Biochemist: What is the target?

Structural biologist: It is PqqD, a small bacterial protein of pyrroloquinoline quinone biosynthesis. The site is mainly helical, with an adjoining loop and short strand, and mixes charged and hydrophobic side chains.

Biochemist: The target sequence is: MLNKKLKLSPSVLKRFEPSVGYCFYNARNKACINTDYTSGTIVAALDGTLSVKEVLDILLENNKDVSSETLKEKLVNIFETLLKEEFLDEID

Our starting antibody Fv is: VH: QVQLKESGPDLVQPSQTLSLTCTVSGFSLTSYSVHWVRQPPGKGLEWVGTLRVDGSEYYNSALKSRLSISRDTSKNQVFLKLSSLETEDTAMYYCTRLKVPYIFVAYFDYWGQGTSVTVSS VL: DIQMTQTTSSLSASLGDRVTFSCRASQDIDNNLNWYQQKPDGTVKLLIFYAYVLESGVPSRFSGSGSGTDYSLTIANLEQEDFATYFCQQDYSLPWTFGSGTKLEIK

This is the structural model for those sequences.
């Protein structure tokens, strides 16, 4: 996972909902997910230019009280889920 | 329907190796990690460890030297092995699924029924 | 490791009562606090995550509150099924740690 570069799938429509966060709708499989503002901003910004490790390193720099192993556990889980449900695409 | 079920021996002897199996259904082990949690009699819950969805391991440091967690994704099974058993390893053992809805938030959304393990001579 | 403290080991209450459970973390955990119910048969169920968000299918009589180091679970209008043990758990830093639990008993 850490070496993968991920991009928001072109089939995904995103909508920012004030007071709620983000809603992502996948037109390919008709799935919908809601995220908080922070998670939605990160996911919506995935364009395949950064590896998961680089995303992790940026998050750690901006969240210095959070351990690397803790953030890795959470980040790998949510990205694998989004990849499996086709909200994200892997870039070679 | 998401389900987890623990299985294994209910009585083992000190110095032996405990082997437990968690059988899952309704989700893929490549999408959600399964964690082991145990509860000694009359005490609180203790996180034991996990095999991450990418196959990397992370264990409670107190158990790390005796612990091995593995999986067979094609059989929907997660395995726990705990070697050099002590009477203090007597506990209810649970497998549970981690859900991460947001990057900084995680919780155990589905639990197995638990399996009771007694370590006694 | 982050220690989770539930100082009350048991509470007694009657049907229809309002009860509150307390949980304290040894450091600020930024609302990374989850509540679980354990029935007498050992089954465990998630009630609340992120301090105050109700898990799907959990009755609205359950609520969570708190911030920083101090958190609470409240049950309004107790029902027979609510007599169980309640655990808090932090997801701020590995290893995940749990409180020792508070058992709710019928009066």
């Amino acid at each position: 996972m850490l070496n993968k570069k991920l991009k928001l799938s072109p089939s995904v429509l995103k909508r920012f909902e004030p007071s709620v966060g983000y809603c992502f709708y996948n037109a390919r499989n008709k799935a919908c997910i809601n995220t908080d503002y922070t998670s939605g901003t990160i996911v919506a910004a995935l364009d395949g230019t950064l590896s998961v490790k680089e995303v992790l390193d940026i998050l750690l720099e901006n969240n210095k009280d959070v351990s690397s192993e803790t953030l890795k556990e959470k980040l790998v889980n949510i990205f694998e889920t989004l990849l499996k449900e086709e909200f994200l695409d892997e870039i070679d | 329907q998401v389900q987890l079920k623990e299985s294994g021996p209910d009585l083992v002897q000190p110095s032996q190796t405990l082997s437990l199996t968690c059988t899952v259904s309704g989700f893929s082990l490549t999408s959600y990690s399964v964690h082991w949690v145990r509860q000694p009699p009359g005490k609180g819950l203790e996180w034991v460890g996990t095999l991450r969805v990418d196959g990397s391991e992370y264990y409670n440091s107190a158990l790390k030297s005796r612990l091995s967690i593995s999986r067979d994704t094609s059989k929907n099974q997660v395995f726990l092995k705990l070697s050099s058993l002590e009477t203090e390893d007597t506990a209810m053992y649970y497998c549970t699924r981690l859900k991460v809805p947001y990057i900084f938030v995680a919780y155990f959304d589905y639990w197995g029924q638990g399996t009771s393990v007694t370590v006694s001579s | 490791d982050i220690q989770m403290t539930q100082t009350t080991s048991s509470l007694s209450a009657s049907l229809g009562d309002r009860v509150t459970f307390s949980c304290r973390a040894s450091q600020d955990i930024d609302n990374n606090l989850n509540w679980y119910q354990q029935k007498p048969d050992g089954t465990v169920k998630l009630l609340i995550f992120y301090a105050y968000v109700l898990e799907s299918g959990v009755p609205s009589r359950f609520s969570g509150s708190g911030s920083g180091t101090d958190y609470s679970l409240t049950i309004a209008n107790l029902e027979q099924e609510d007599f169980a043990t309640y655990f808090c758990q932090q997801d701020y830093s590995l290893p995940w740690t749990f409180g020792s639990g508070t058992k709710l008993e019928i009066k």

Structural biologist: Every structure and binding effect here is computed rather than measured. Numbering runs sequentially along each chain. Antibody residues carry HC or LC, for heavy or light chain, and the others belong to the target. We compare each variant with the parent, the best design so far.

Biochemist: Explain what LC W96Y does to binding.

Structural biologist: It is predicted to impair binding. LC Trp96, in CDR-L3, rests against Thr70, and tyrosine's smaller ring may cover that residue less well. The variant has no reliable pose to check this against, and we keep tryptophan.

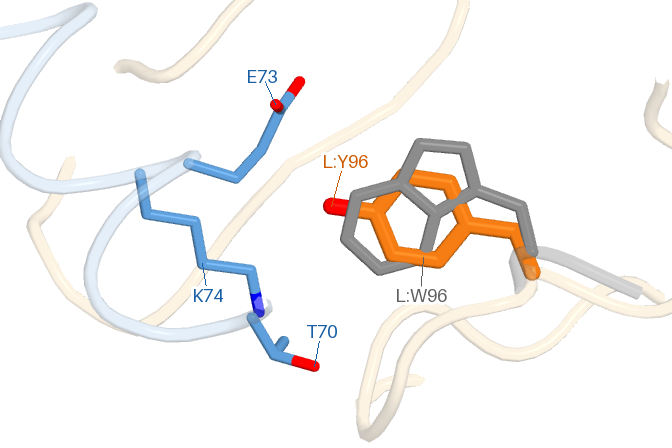
LC W96Y near Thr70, Glu73 and Lys74, with the old side chain gray, the new one orange and target residues blue. In every panel, a dashed line is a polar contact in that particular model; the description keeps to bonds found in a majority of the models.

Biochemist: Which way does HC F104L shift affinity?

Structural biologist: Sharply downward, by prediction. HC Phe104, in CDR-H3, lies against Asn63 and Leu71 while its backbone hydrogen-bonds to Lys74. Leucine is hydrophobic too, but perhaps lacks the ring's reach. No dependable complex emerges.

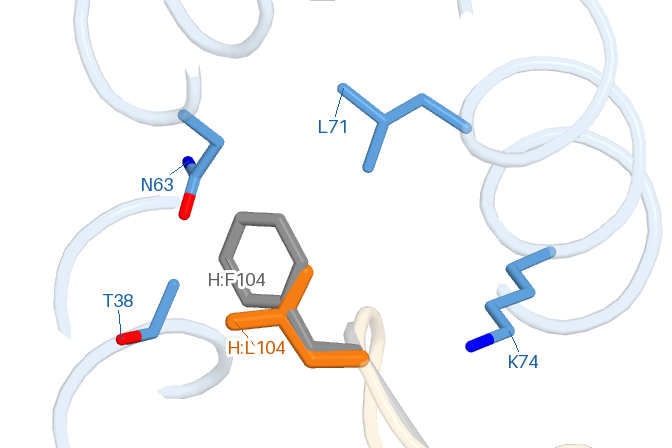
HC F104L with Thr38, Asn63, Leu71 and Lys74.

Biochemist: Would you expect HC L98E to help the antibody engage the target?

Structural biologist: No, it should hinder engagement severely. HC Leu98, in CDR-H3, packs against Glu73, so glutamate would put one negative charge beside another. Repulsion is plausible, though the variant's placement is uncertain.

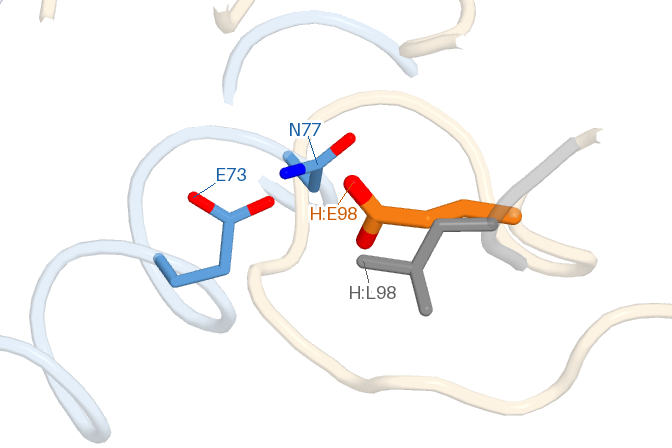
HC L98E overlaid on the parent's pose, with Glu73 and Asn77.

Biochemist: What does HC I103E/LC L94T do?

Structural biologist: It greatly impairs predicted binding, leaving no trustworthy pose. HC Ile103, in CDR-H3, nestles against Ser39, Ile42, Leu75 and Ile78, a largely hydrophobic patch ill suited to a charge. LC Leu94, in CDR-L3, covers Glu69 and Thr70, and threonine is shorter. Either mutation could contribute.

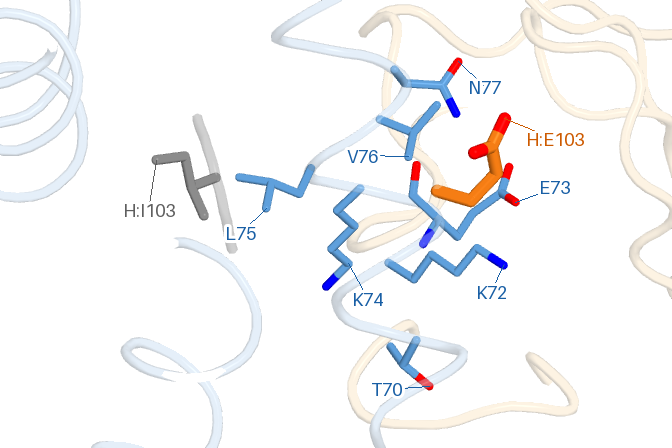
HC I103E overlaid on the parent's pose, with the target from Thr70 to Asn77.

Biochemist: Predict the direction of affinity for HC Y32L.

Structural biologist: Neither direction; affinity is likely about the same. HC Tyr32, in CDR-H1, only grazes Asn77 and Thr81, as does leucine. The ring seems to matter little here, and the parent stays.

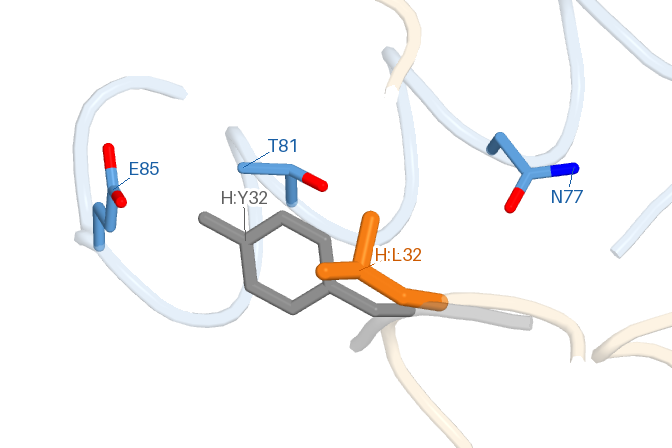
HC Y32L with Asn77, Thr81 and Glu85.

Biochemist: Would you expect LC Y92K to help?

Structural biologist: Yes, it should help. LC Tyr92, in CDR-L3, merely brushes Asp65, Val66 and Thr70. Lysine forms a salt bridge with Asp65 in the target's loop, so a marginal contact becomes a complementary charge pair, which probably explains the gain. This variant becomes the parent.

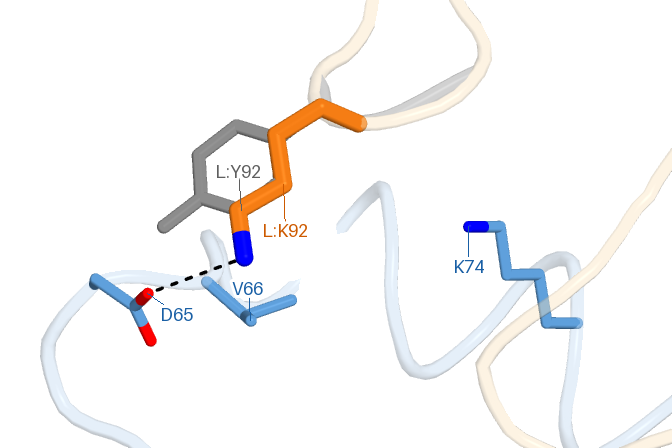
LC Y92K with Asp65, Val66 and Lys74.

Biochemist: Explain the effect of HC I103F/LC K92Y.

Structural biologist: Predicted binding suffers badly, and the pose becomes unreliable. Restoring LC Tyr92 gives up the Asp65 salt bridge, but the starting design docks with that tyrosine. That points to HC Phe103 as a further problem: its rigid ring may not fit where isoleucine meets Ile42, Leu75 and Ile78.

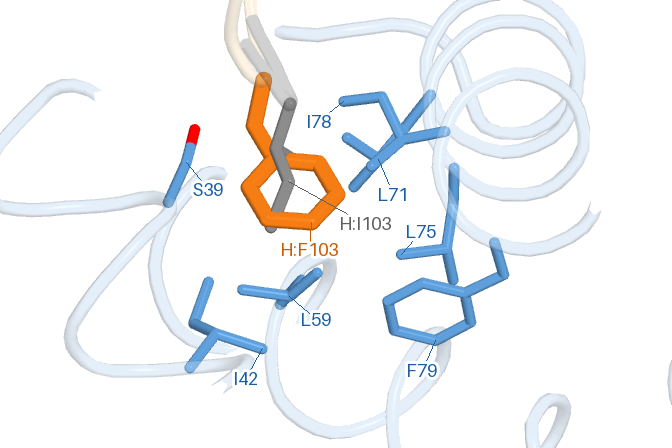
HC I103F with target residues including Ile42, Leu75 and Ile78.

Biochemist: Where does HC F104L move affinity in the current parent?

Structural biologist: Downward; affinity likely drops steeply. Here HC Phe104 touches Thr38 as well as Asn63 and Leu71. Leucine keeps Asn63 and the backbone hydrogen bond to Lys74, but loses Thr38 and Leu71. That supports the idea that the ring spans a surface leucine cannot.

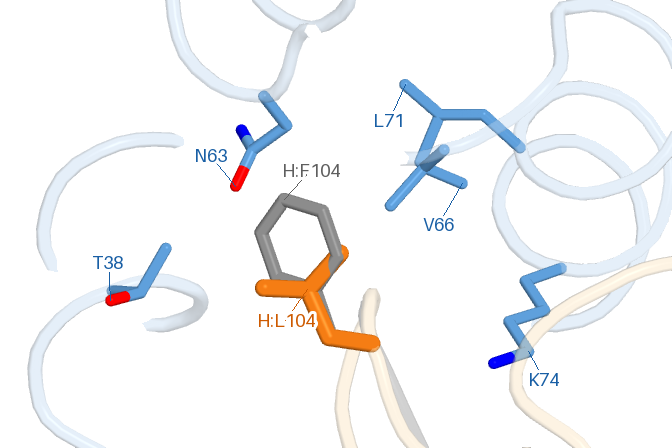
HC F104L with Thr38, Asn63, Val66, Leu71 and Lys74.

Biochemist: Should HC A106V help engagement?

Structural biologist: No, it is expected to hinder it greatly. HC Ala106, in CDR-H3, sits against Lys74, which also forms a salt bridge with LC Asp91. Branched valine might crowd that arrangement, although there is no credible model of the complex to show it.

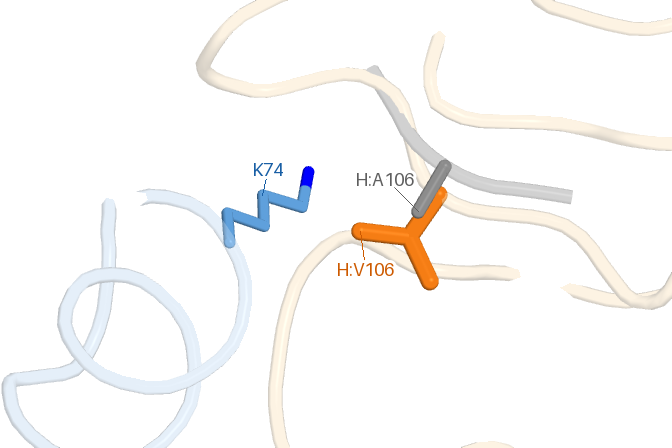
HC A106V beside Lys74.

Biochemist: What does HC L98I/F104V do to binding?

Structural biologist: It impairs computed binding severely, with no settled pose. Isoleucine moves the branch point of the side chain facing Glu73, and valine is even shorter than leucine for reaching Thr38 and Leu71. The second fits the results for HC F104L, but this pair cannot apportion the loss.

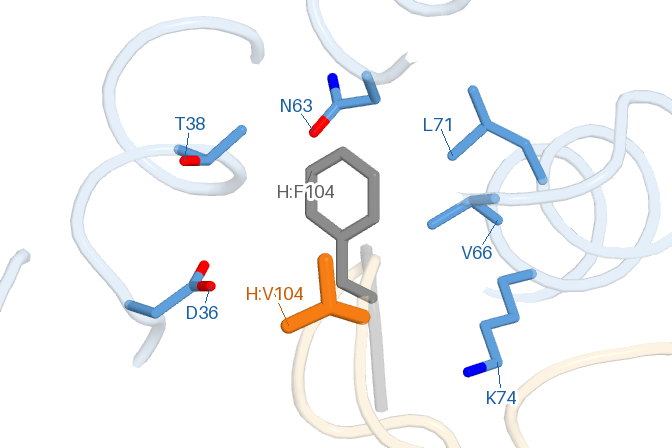
HC F104V with target residues including Thr38, Asn63 and Leu71.

Biochemist: Predict how HC R52S shifts affinity.

Structural biologist: Upward; affinity likely rises a great deal. HC Arg52, in CDR-H2, forms salt bridges with Glu69 and Glu73 and hydrogen-bonds to the Glu69 backbone, but it also presses against positively charged Lys72. Serine gives those contacts up and hydrogen-bonds to Glu73.

Its neighbors then engage. HC Asp54 forms a salt bridge with Lys72, HC Ser56 hydrogen-bonds to that lysine, and HC Tyr58 packs against Glu73, although HC Phe104 loses Thr38. I infer that arginine's bulk and charge keep the loop from pairing with Lys72. This is the new parent.

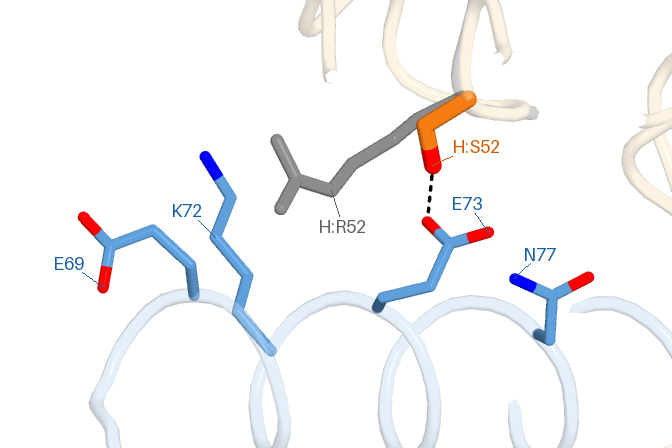
HC R52S with Glu69, Lys72, Glu73 and Asn77.

Biochemist: Would you expect HC V100E to help?

Structural biologist: No, engagement should be far poorer. HC Val100, in CDR-H3, fits against Lys74, Asn77 and Ile78. Despite the nearby lysine, burying a carboxylate beside Ile78 is probably costly. The variant cannot be placed with confidence.

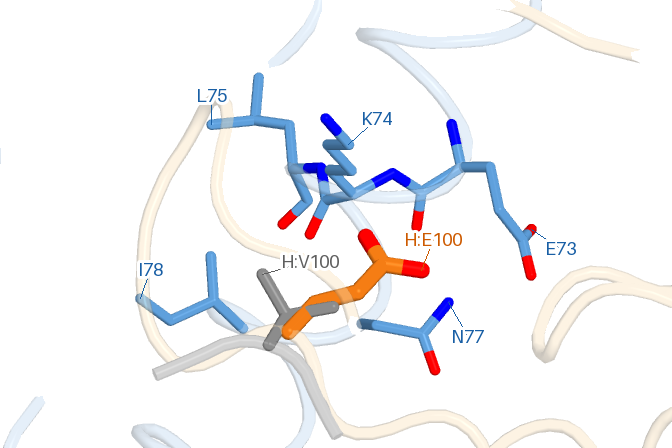
HC V100E overlaid on the parent's pose, with Glu73, Lys74, Leu75, Asn77 and Ile78.

Biochemist: Explain what LC N31D/S93N does.

Structural biologist: It enhances predicted binding. LC Ser93, in CDR-L3, only skims Ser67 and Thr70, whereas the longer asparagine hydrogen-bonds to the backbone of Asp65 and Ser67 and to the Ser67 side chain. LC residue 31, in CDR-L1, makes no lasting contact before or after. The contacts suggest a role for LC Asn93, but neither mutation appears alone. Both carry forward.

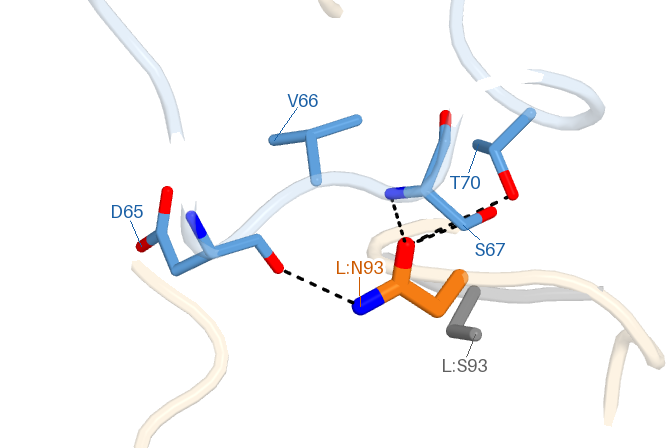
LC S93N with Asp65, Val66, Ser67 and Thr70.

Biochemist: In which direction does HC Y58F/L98F shift affinity?

Structural biologist: Downward; affinity likely drops. HC Phe58, in CDR-H2, keeps tyrosine's packing on Glu69 and Glu73 and adds Lys72. HC Phe98 keeps Glu73 and adds Asn77, while HC Val53 picks up Asn77 and Glu80. These extra contacts do not explain the decline, and we keep the parent.

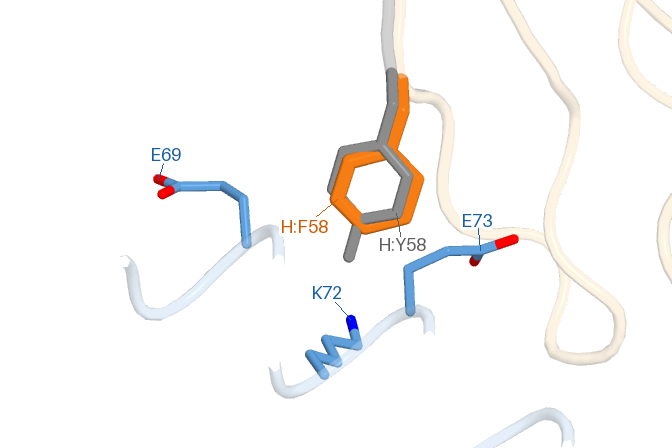
HC Y58F with Glu69, Lys72 and Glu73.

Biochemist: Should HC D54S help engagement?

Structural biologist: No, it should hinder it. HC Asp54, in CDR-H2, pairs with Lys72 and leans on Val76. Neutral serine forfeits the salt bridge and scarcely reaches Val76, and the hydrogen bond from HC Ser52 to Glu73 also disappears. The aspartate may help hold this loop in position.

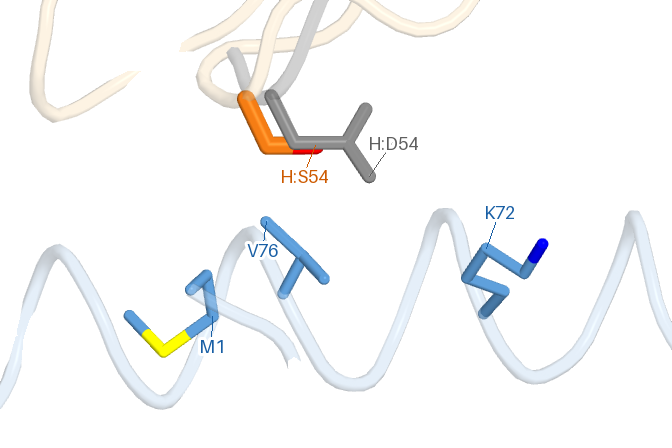
HC D54S with Met1, Lys72 and Val76.

Biochemist: And what does HC D54L do to binding?

Structural biologist: It impairs modelled binding greatly. Leucine retains Val76 and reaches Met1, but the Lys72 salt bridge goes, along with the hydrogen bonds from HC Ser52 to Glu73 and from HC Ser56 to Lys72. Together with the serine result, this suggests the charge matters and hydrophobic packing cannot replace it.

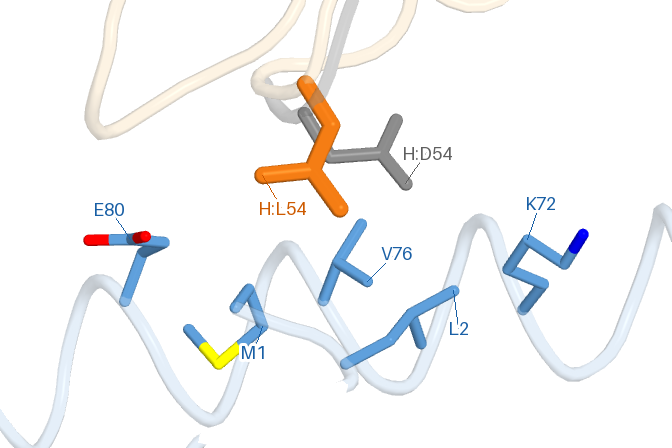
HC D54L with Met1, Leu2, Lys72, Val76 and Glu80.

Biochemist: Which design is best overall?

Structural biologist: The one combining HC R52S with LC N31D/Y92K/S93N. It is predicted to bind far better than the start, with a confidently modelled interface.

Its sequence is: VH: QVQLKESGPDLVQPSQTLSLTCTVSGFSLTSYSVHWVRQPPGKGLEWVGTLSVDGSEYYNSALKSRLSISRDTSKNQVFLKLSSLETEDTAMYYCTRLKVPYIFVAYFDYWGQGTSVTVSS VL: DIQMTQTTSSLSASLGDRVTFSCRASQDIDDNLNWYQQKPDGTVKLLIFYAYVLESGVPSRFSGSGSGTDYSLTIANLEQEDFATYFCQQDKNLPWTFGSGTKLEIK

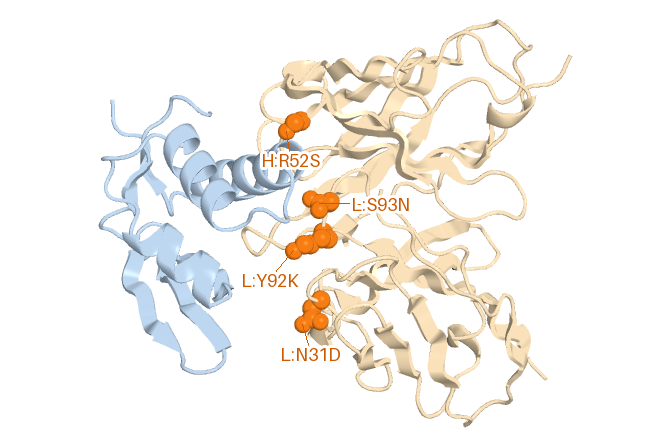
The final complex, with the target pale blue, the antibody pale orange and side chains that differ from the start as orange spheres.

Biochemist: So what does this target want from a binder?

Structural biologist: The predictions favor a closely fitted hydrophobic CDR-H3: HC Ile103 against Ile42, Leu75 and Ile78, the HC Phe104 ring against Asn63 and Leu71, HC Val100 beside Ile78, HC Leu98 on Glu73 and small HC Ala106 by Lys74. LC Trp96 is preferred to tyrosine.

Around that core, they favor matched polar partners. Small HC Ser52 joins HC Ser33 and HC His35 in bonding to Glu73, while HC Asp54 and HC Ser56 meet Lys72. LC Asp91 pairs with Lys74, LC Lys92 pairs with Asp65, and LC Asn93 bonds to the loop at Asp65 and Ser67.

They disfavor acids at HC 98 or 100, a smaller side chain at HC 104, more bulk at HC 106 and probably HC 103, arginine beside Lys72, and loss of the charge at HC 54. Added contacts alone are no sign of better predicted binding.